# Side-chain replacements in a minibinder against glycerol dehydratase

The site on glycerol dehydratase from Eubacteriales Family XIII. Incertae Sedis posed a problem of mixed chemistry. Leucines and aromatic rings lay among charged, mostly basic side chains, so a binder had to cover nonpolar surface without stranding charges away from water. All structures and binding changes described here were computed, and none was checked by measurement.

Target sequence, possibly a single domain: MLISEGSKPAIMIHVNEKFGGENILDQICHGIEEEGIPYEVKVVNGRDHIAMAYEACQTSRLGVGIGITEGYIALHYEKLEAESPLFCISTHEDMEKIRSMGTNGARLVKRMPFKNLRE

Starting 93-residue minibinder: MLEELIFEGLEDALELDENGRGKIRFKLDDGSIFELQVVLLDPDDDDDDDDEIVVLAFIRYNGNPSAAPLKRPKEEPIVDFIKEFIDAVFEAQ

Computed backbone of the complex, before any changes:
């Protein structure tokens, strides 16, 4: 039996239930919004940003998932191996880099060049 | 120099699995890691005679990630345009 999430294609963002950094989430969402791609946010009981991103991309009809914990953010794609996310950064990075994680999720959907996460 | 060693390894070892995924990892003499991940992205709607393929390529070298979707004619061998991407990454160093 397949379990279908949501009624529309969307990037899936999983945040853990102890996540208190709404500024982090807002920046990631703004990065996605600037690129014009729909997304959904779900609170989950995960503590591993990579596993959370992998689960998110597996339920996303767009195949793109983002996992956010207190310390780290991972961007994942449905065809990558579970342990090998596309990008992973600390939540202590600059807000521009944090926003770029969202931007790059949307650009993956659109098959467009990614923003540089260096600097 | 370093690129030539990576290219030889790439020609010998890069194979995409049934799902269009490939991964290569080199530990270099100075202890640094070169990692390449590739995945063939399916064009969803290709009734239009679209002659291009898209490969998502990701390189991590000395902690510096570089990634791109590489769009090329589908007749071009994937290894050739991955080498072009690797060249561009090293020239940008």
């Amino acid at each position: 039996m397949l379990i279908s999430e949501g009624s529309k294609p969307a990037i899936m963002i999983h945040v853990n239930e102890k996540f208190g950094g709404e500024n982090i989430l807002d920046q990631i969402c703004h990065g996605i919004e600037e690129e014009g791609i729909p997304y959904e946010v779900k609170v989950v009981n995960g503590r591993d940003h990579i596993a959370m991103a992998y689960e998110a991309c597996q339920t996303s009809r767009l195949g793109v998932g983002i996992g956010i914990t207190e310390g780290y953010i991972a961007l994942h794609y449905e065809k990558l191996e579970a342990e090998s996310p596309l990008f992973c950064i600390s939540t202590h990075e600059d807000m521009e880099k944090i926003r770029s994680m969202g931007t790059n999720g949307a650009r993956l959907v659109k098959r467009m060049p990614f923003k540089n996460l260096r600097e | 120099m370093l690129e030539e060693l990576i290219f030889e390894g790439l020609e010998d070892a890069l194979e995409l699995d049934e799902n269009g995924r490939g991964k290569i990892r080199f530990k270099l003499d100075d202890g640094s890691i070169f990692e390449l991940q590739v995945v063939l992205l399916d064009p969803d709607d290709d009734d239009d005679d679209d002659d291009e393929i898209v490969v998502l390529a990701f390189i991590r070298y000395n902690g510096n990630p570089s990634a791109a979707p590489l769009k090329r004619p589908k007749e071009e061998p994937i290894v050739d345009f991955i080498k072009e991407f690797i060249d561009a990454v090293f020239e940008a160093q």

Each variant was compared with its parent, the best design up to that point. Residues belong to the binder unless assigned to the target.

## 1. Asp45Glu/Phe58Lys/Pro69Ile

Loop residue Asp45 had no lasting contact. Phe58, on strand 3, lay against target Leu86, and Pro69, on strand 4, against target Arg111, Pro113 and Phe114. The modelled interface after these replacements was plausibly more stable, and the variant became the parent.

Lys58 hydrogen-bonded to target Ser84 and the backbone of Ser84 and Pro85, while Ile69 met target Leu108, Arg111 and Phe114. Val54 and Lys71 also reached target Arg111, but Glu45 stayed free. Either the polar bonds or the new packing could have helped.

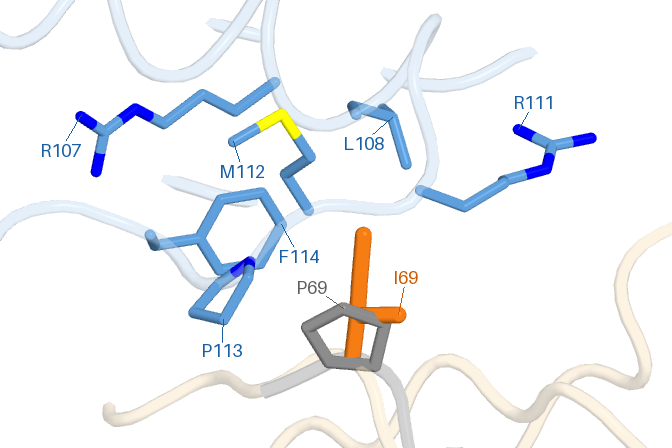
Pro69Ile beside target Leu108, Arg111, Pro113 and Phe114, with the old side chain gray, the new one orange and target residues blue. The close-ups each come from a single predicted structure, whose polar contacts are dashed; only those that persist from model to model count as bonds in the text.

## 2. Arg21Trp/Asp42Glu/Ile69Lys

Arg21, on strand 1, rested against target Lys79, with which loop residue Asp42 formed a salt bridge. Ile69 covered target Leu108, Arg111 and Phe114. The predicted binding call was a large loss, and the parent was kept.

No reliable complex emerged. Placing lysine on nonpolar surface beside an arginine was a plausible cause, though not an isolated one.

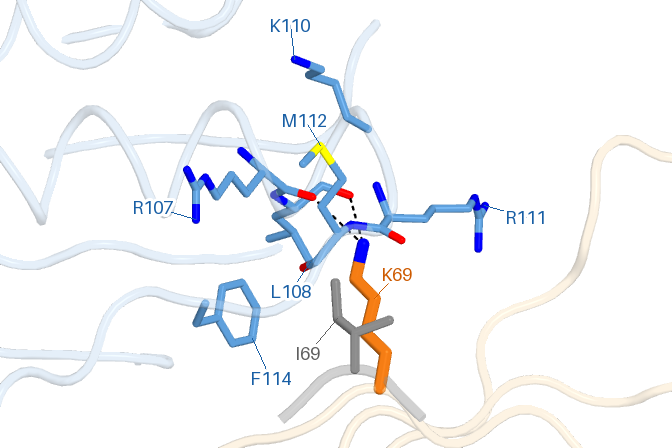
Ile69Lys near target Leu108, Arg111 and Phe114.

## 3. Leu41Met/Glu52Asp/Lys58Phe

Loop residue Leu41 touched target Tyr77 and Arg111, Glu52 on strand 3 had no steady partner, and Lys58 bonded to target Ser84 and Pro85. These replacements reduced predicted binding and were dropped.

Met41 additionally reached target Leu108, and Asp52 remained free. Phe58 only grazed target Leu86, while Gln37 and Lys71 lost hydrogen bonds. The target's loop probably preferred a hydrogen-bond donor at binder position 58.

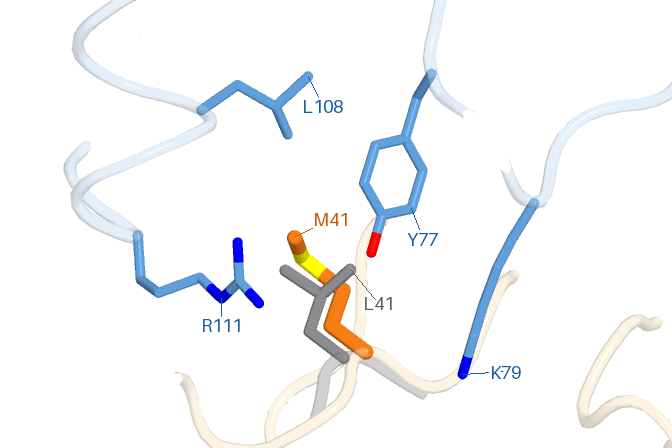
Leu41Met near target Tyr77, Leu108 and Arg111.

## 4. Lys23Val/Leu40Ile

Lys23, on strand 1, formed a salt bridge with target Glu81, and Leu40, on strand 2, skimmed target Lys79. The computed ranking placed the variant above the parent, which it succeeded.

Val23 packed against target Glu81 and Arg25 took over the salt bridge, although Glu35 also approached that acid. Gln37 met target Leu80, Lys58 lost its bond to the target's Ser84 backbone, and Ile40 remained marginal. Valine and isoleucine both favor strands, which may have steadied the sheet.

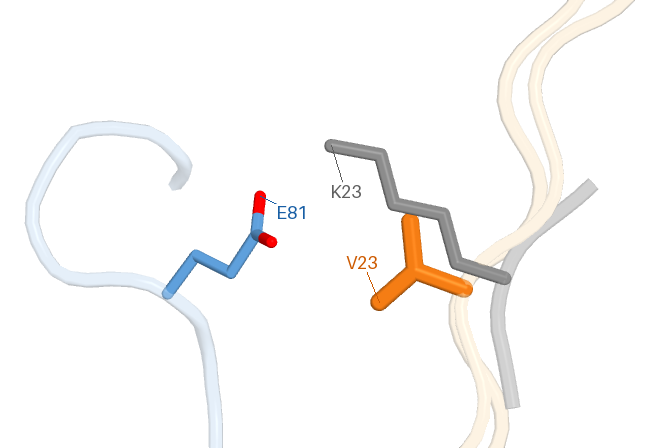
Lys23Val beside target Glu81.

## 5. Glu18Lys/Asp42Asn

Loop residue Glu18 had no regular partner, while Asp42 by then formed a salt bridge with target Arg111. The predicted interface was plausibly as stable as before, so the parent stayed.

Neither new residue held a contact, suggesting that this salt bridge contributed little.

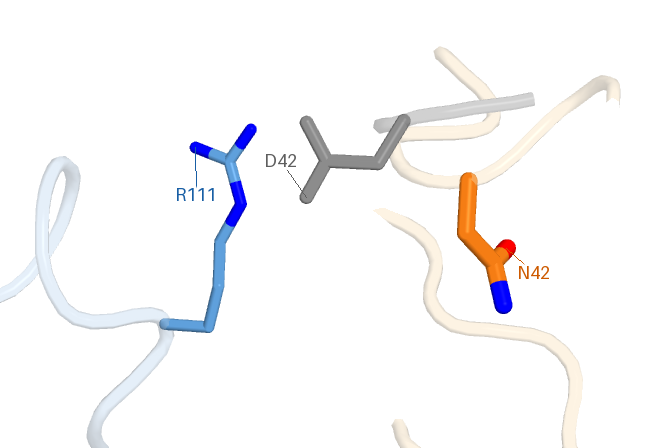
Asp42Asn near target Arg111.

## 6. Val23His/Arg25Lys/Ala92Tyr

Val23 and Arg25 both engaged target Glu81, and Ala92, on helix 2, brushed target Arg118. The computed call was a loss, and the variant was discarded.

His23 hydrogen-bonded to target Glu81, but Lys25 and Tyr92 found no partner. Lys58 regained a backbone bond but lost its packing against target Pro85 and Leu86. Histidine's bond may have been a poor exchange for arginine's salt bridge.

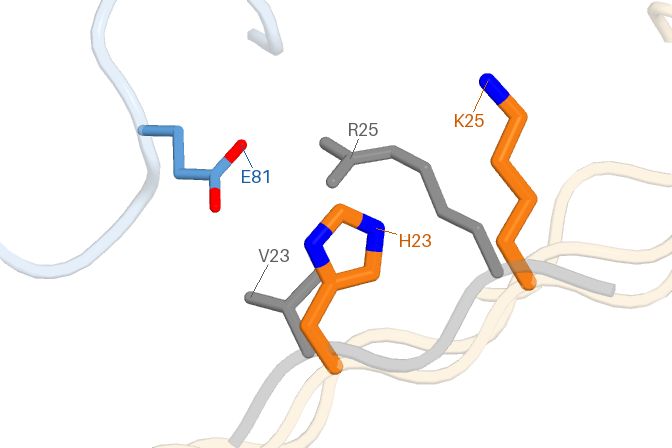
Val23His and Arg25Lys beside target Glu81.

## 7. Asp42Glu/Lys71Asp

Asp42 paired with target Arg111, while Lys71, on strand 4, lay along that arginine and bonded to its backbone. The replacements weakened predicted binding and were not retained.

Glu42 scarcely reached target Arg111, and Asp71 disengaged. Since the salt bridge had seemed dispensable, losing the Lys71 donor was a likely cause, although the longer acid could have contributed.

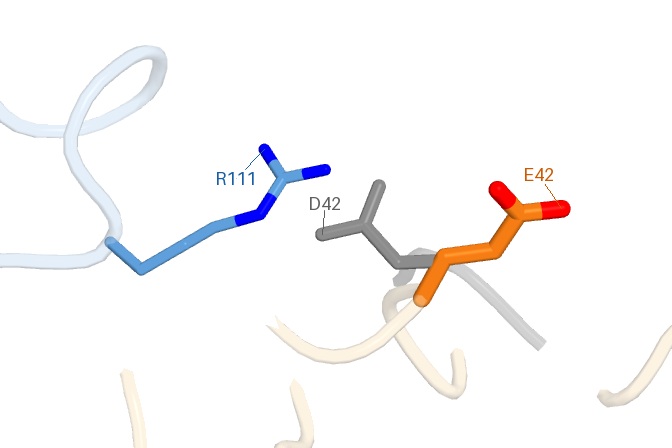
Asp42Glu near target Arg111.

## 8. Arg25Pro/Ala68Val/Lys71Tyr

Arg25 paired with target Glu81, Ala68 on strand 4 grazed target Phe114, and Lys71 held target Arg111. The calculation placed the variant far below the parent, which remained.

The binder shifted. Val68 packed against target Leu86, Phe87 and Phe114, and Arg21 and Asp42 bonded to target Lys79, but Pro25 and Tyr71 made no lasting contact. Two polar anchors were gone, and proline, lacking a backbone NH, may have distorted strand 1.

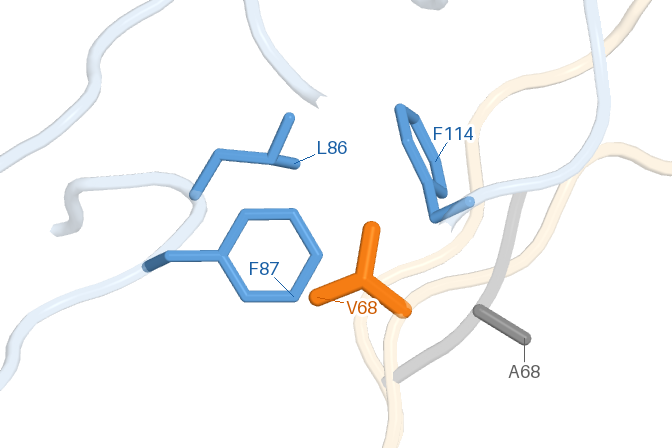
Ala68Val near target Leu86, Phe87 and Phe114, with the old binder laid onto the new pose.

## 9. Val39Arg/Ala67Tyr/Ala68Val

Val39, on strand 2, lay against target Lys79. On strand 4, Ala67 met target Leu86, Phe87 and Phe114, and Ala68 brushed the last of these. The modelled interface was plausibly far less stable, and the parent was kept.

The binder could not be placed with confidence. Crowding on strand 4, or repulsion between Arg39 and target Lys79, could have been responsible.

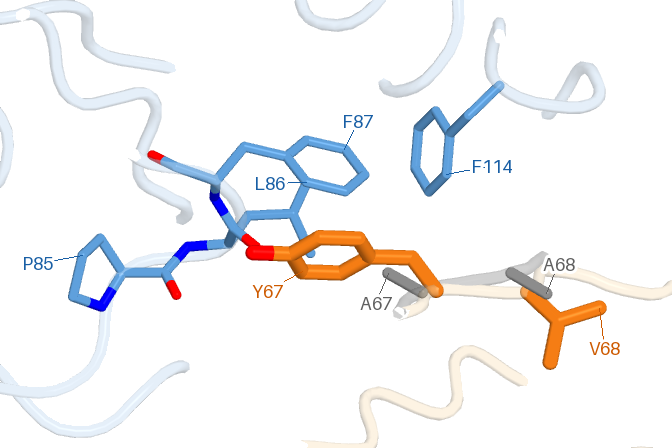
Ala67Tyr and Ala68Val near target Leu86, Phe87 and Phe114, with the variant laid onto the parent's pose.

## 10. Leu28Phe/Asp42Asn/Val79Lys

Leu28 on strand 1 and Val79 on helix 2 had no steady contact, whereas Asp42 paired with target Arg111. The predicted call was essentially no change, leaving the parent in place.

None of the new residues engaged the target, and the salt bridge again appeared expendable.

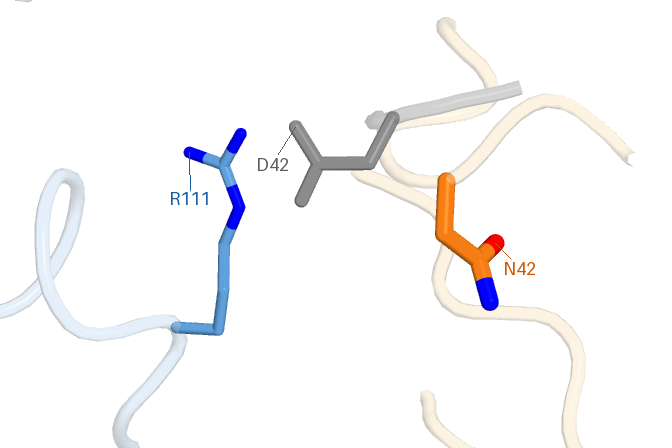
Asp42Asn beside target Arg111.

## 11. Met1Ser/Val39Ala/Asn64Glu

Neither terminal Met1 nor Asn64 on strand 4 held a contact, while Val39 lay against target Lys79. The replacements boosted predicted binding and were carried forward.

Ala39 still met target Lys79, to which the backbones of Asn19 and Ile40 now hydrogen-bonded. The Glu64 backbone bonded to target Arg118, Ser1 stayed free, and Ala67 left target Leu86. The smaller residue at position 39 perhaps let the backbone approach the lysine.

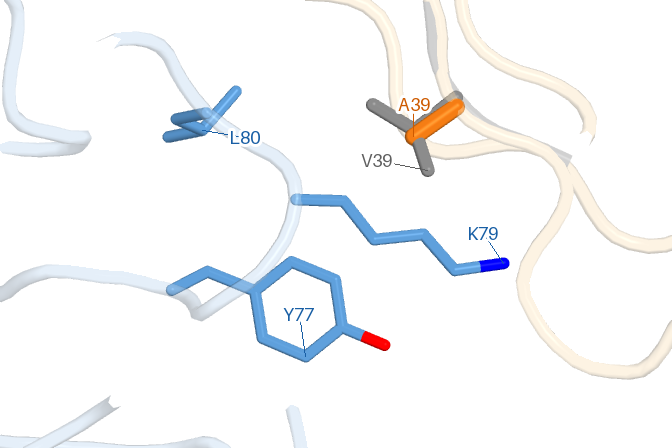
Val39Ala near target Tyr77, Lys79 and Leu80.

## 12. Asn19Asp/Leu28Phe/Pro65Val

The backbones of loop residue Asn19 and strand 4 residue Pro65 bonded to target Lys79 and Arg118, respectively. Leu28 had no partner. The computed ranking put the variant above the parent, and it was adopted.

Asp19 kept the backbone bond and added a complementary charge near the lysine. Val65 packed against target Phe87, the Asp42 backbone bonded to target Arg111, and Phe28 remained free. Both the charge and the extra nonpolar cover were plausible contributors.

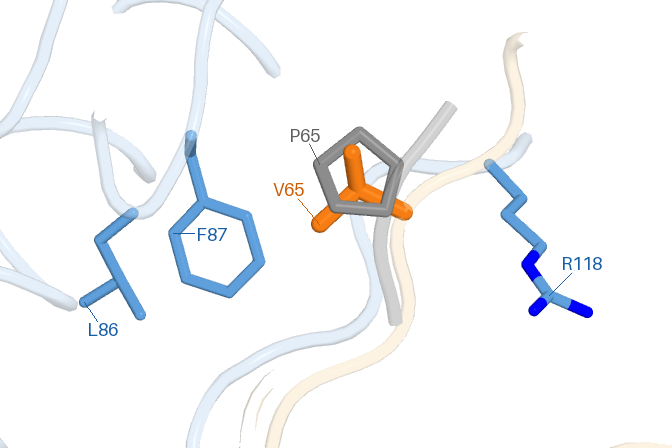
Pro65Val near target Leu86, Phe87 and Arg118.

## 13. Ile24Leu/Glu75Asp/Ile78Met

Ile24 on strand 1, Glu75 in a loop and Ile78 on helix 2 all lacked steady target contacts. The modelled interface was plausibly about as stable as before, and the parent stayed.

These conservative replacements likewise touched nothing consistently.

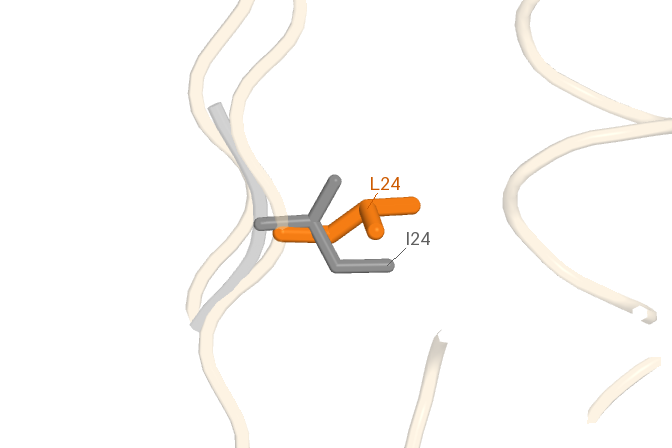
Ile24Leu, with no target residue close enough to be drawn.

## 14. Asp42Glu/Leu56Trp

The Asp42 backbone bonded to target Arg111. Leu56, on strand 3, sat among target Tyr77, Leu86, Leu108 and Phe114. The predicted call was a large loss, and the variant was set aside.

No dependable binding geometry was found. Tryptophan was probably too bulky for this pocket, although Glu42 may have shared the blame.

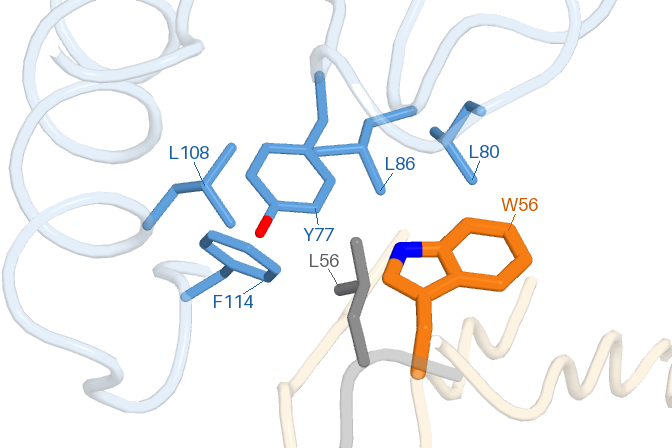
Leu56Trp near target Tyr77, Leu86, Leu108 and Phe114.

## 15. Asp42Asn/Val65Lys/Ile69Val

Asp42 bonded to target Arg111, Val65 covered target Phe87, and Ile69 met target Leu108, Arg111 and Phe114. The replacements lowered predicted binding and were not kept.

Asn42 disengaged, Lys65 merely brushed target Cys88 and Arg118, and Val69 fell short of target Leu108. Gln37 and Lys58 also lost bonds to the target backbone. Because Asn42 had been tolerated earlier, reduced nonpolar packing was the likelier cause.

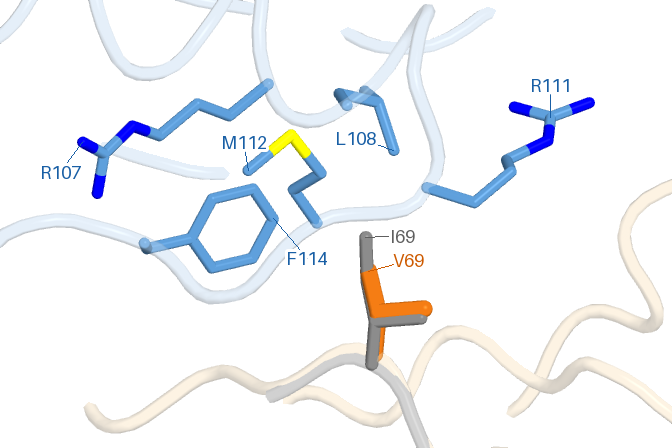
Ile69Val near target Leu108, Arg111 and Phe114.

## 16. Asp44Gly/Leu56Phe/Glu64Asp

Loop residue Asp44 lightly touched target Lys110 and Arg111, as Glu64 did target Arg118. Leu56 occupied the nonpolar pocket. The calculation ranked the variant far below the parent, which was retained.

Phe56 kept target Leu86 and Phe114 and reached Leu80, but lost Tyr77 and Leu108. Gly44 disengaged, Asp64 stayed marginal, and Gln37 and Asp42 lost hydrogen bonds. As with tryptophan, an aromatic ring seemed to fit poorly.

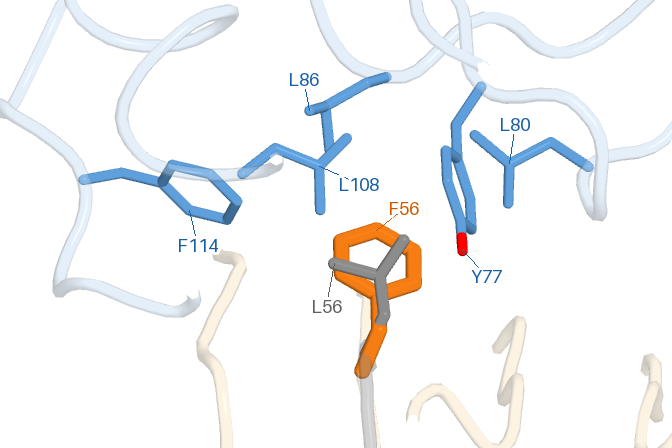
Leu56Phe near target Tyr77, Leu80, Leu86, Leu108 and Phe114.

## What the target favored

Variant 12, which accumulated the replacements of variants 1, 4 and 11, was the best overall. Its interface was modelled with confidence, and its predicted binding far exceeded that of the start.

Final sequence: SLEELIFEGLEDALELDEDGRGVIRFKFDDGSIFELQVAILDPDEDDDDDDEIVVLAKIRYNGEVSAAILKRPKEEPIVDFIKEFIDAVFEAQ

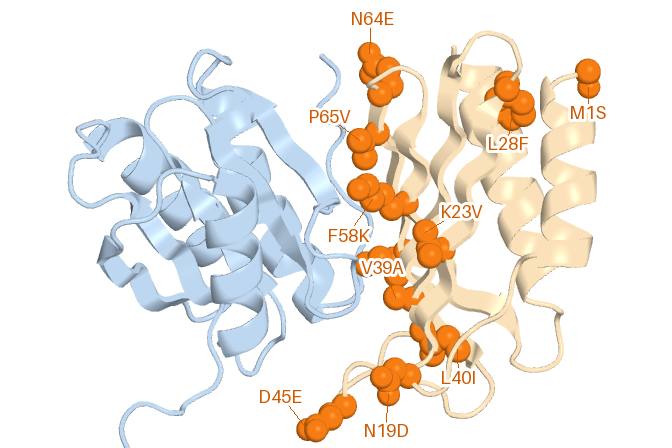
The final complex, with the target pale blue, the binder pale orange and side chains differing from the start as orange spheres.

Although no replacement was tested alone, the predictions favored an aliphatic center of Leu41, Leu56, Val65, Ala67 and Ile69 over target Tyr77, Leu86, Phe87, Leu108 and Phe114. Around it they favored long hydrogen-bond donors: Arg25 for target Glu81, Lys58 and Gln37 for the target loop around Ser84, and Lys71 for the target's Arg111 backbone. Val23 suited target Glu81, and a small Ala39 suited target Lys79, which was held by backbone bonds from Asp19 and Ile40.

The predictions disfavored variants with aromatics at binder positions 56, 58 or 67, valine at 68, basic residues at 39, 65 or 69, or loss of Arg25 or Lys71. The charge at position 42 appeared optional, but glutamate there occurred only in variants predicted to bind more weakly.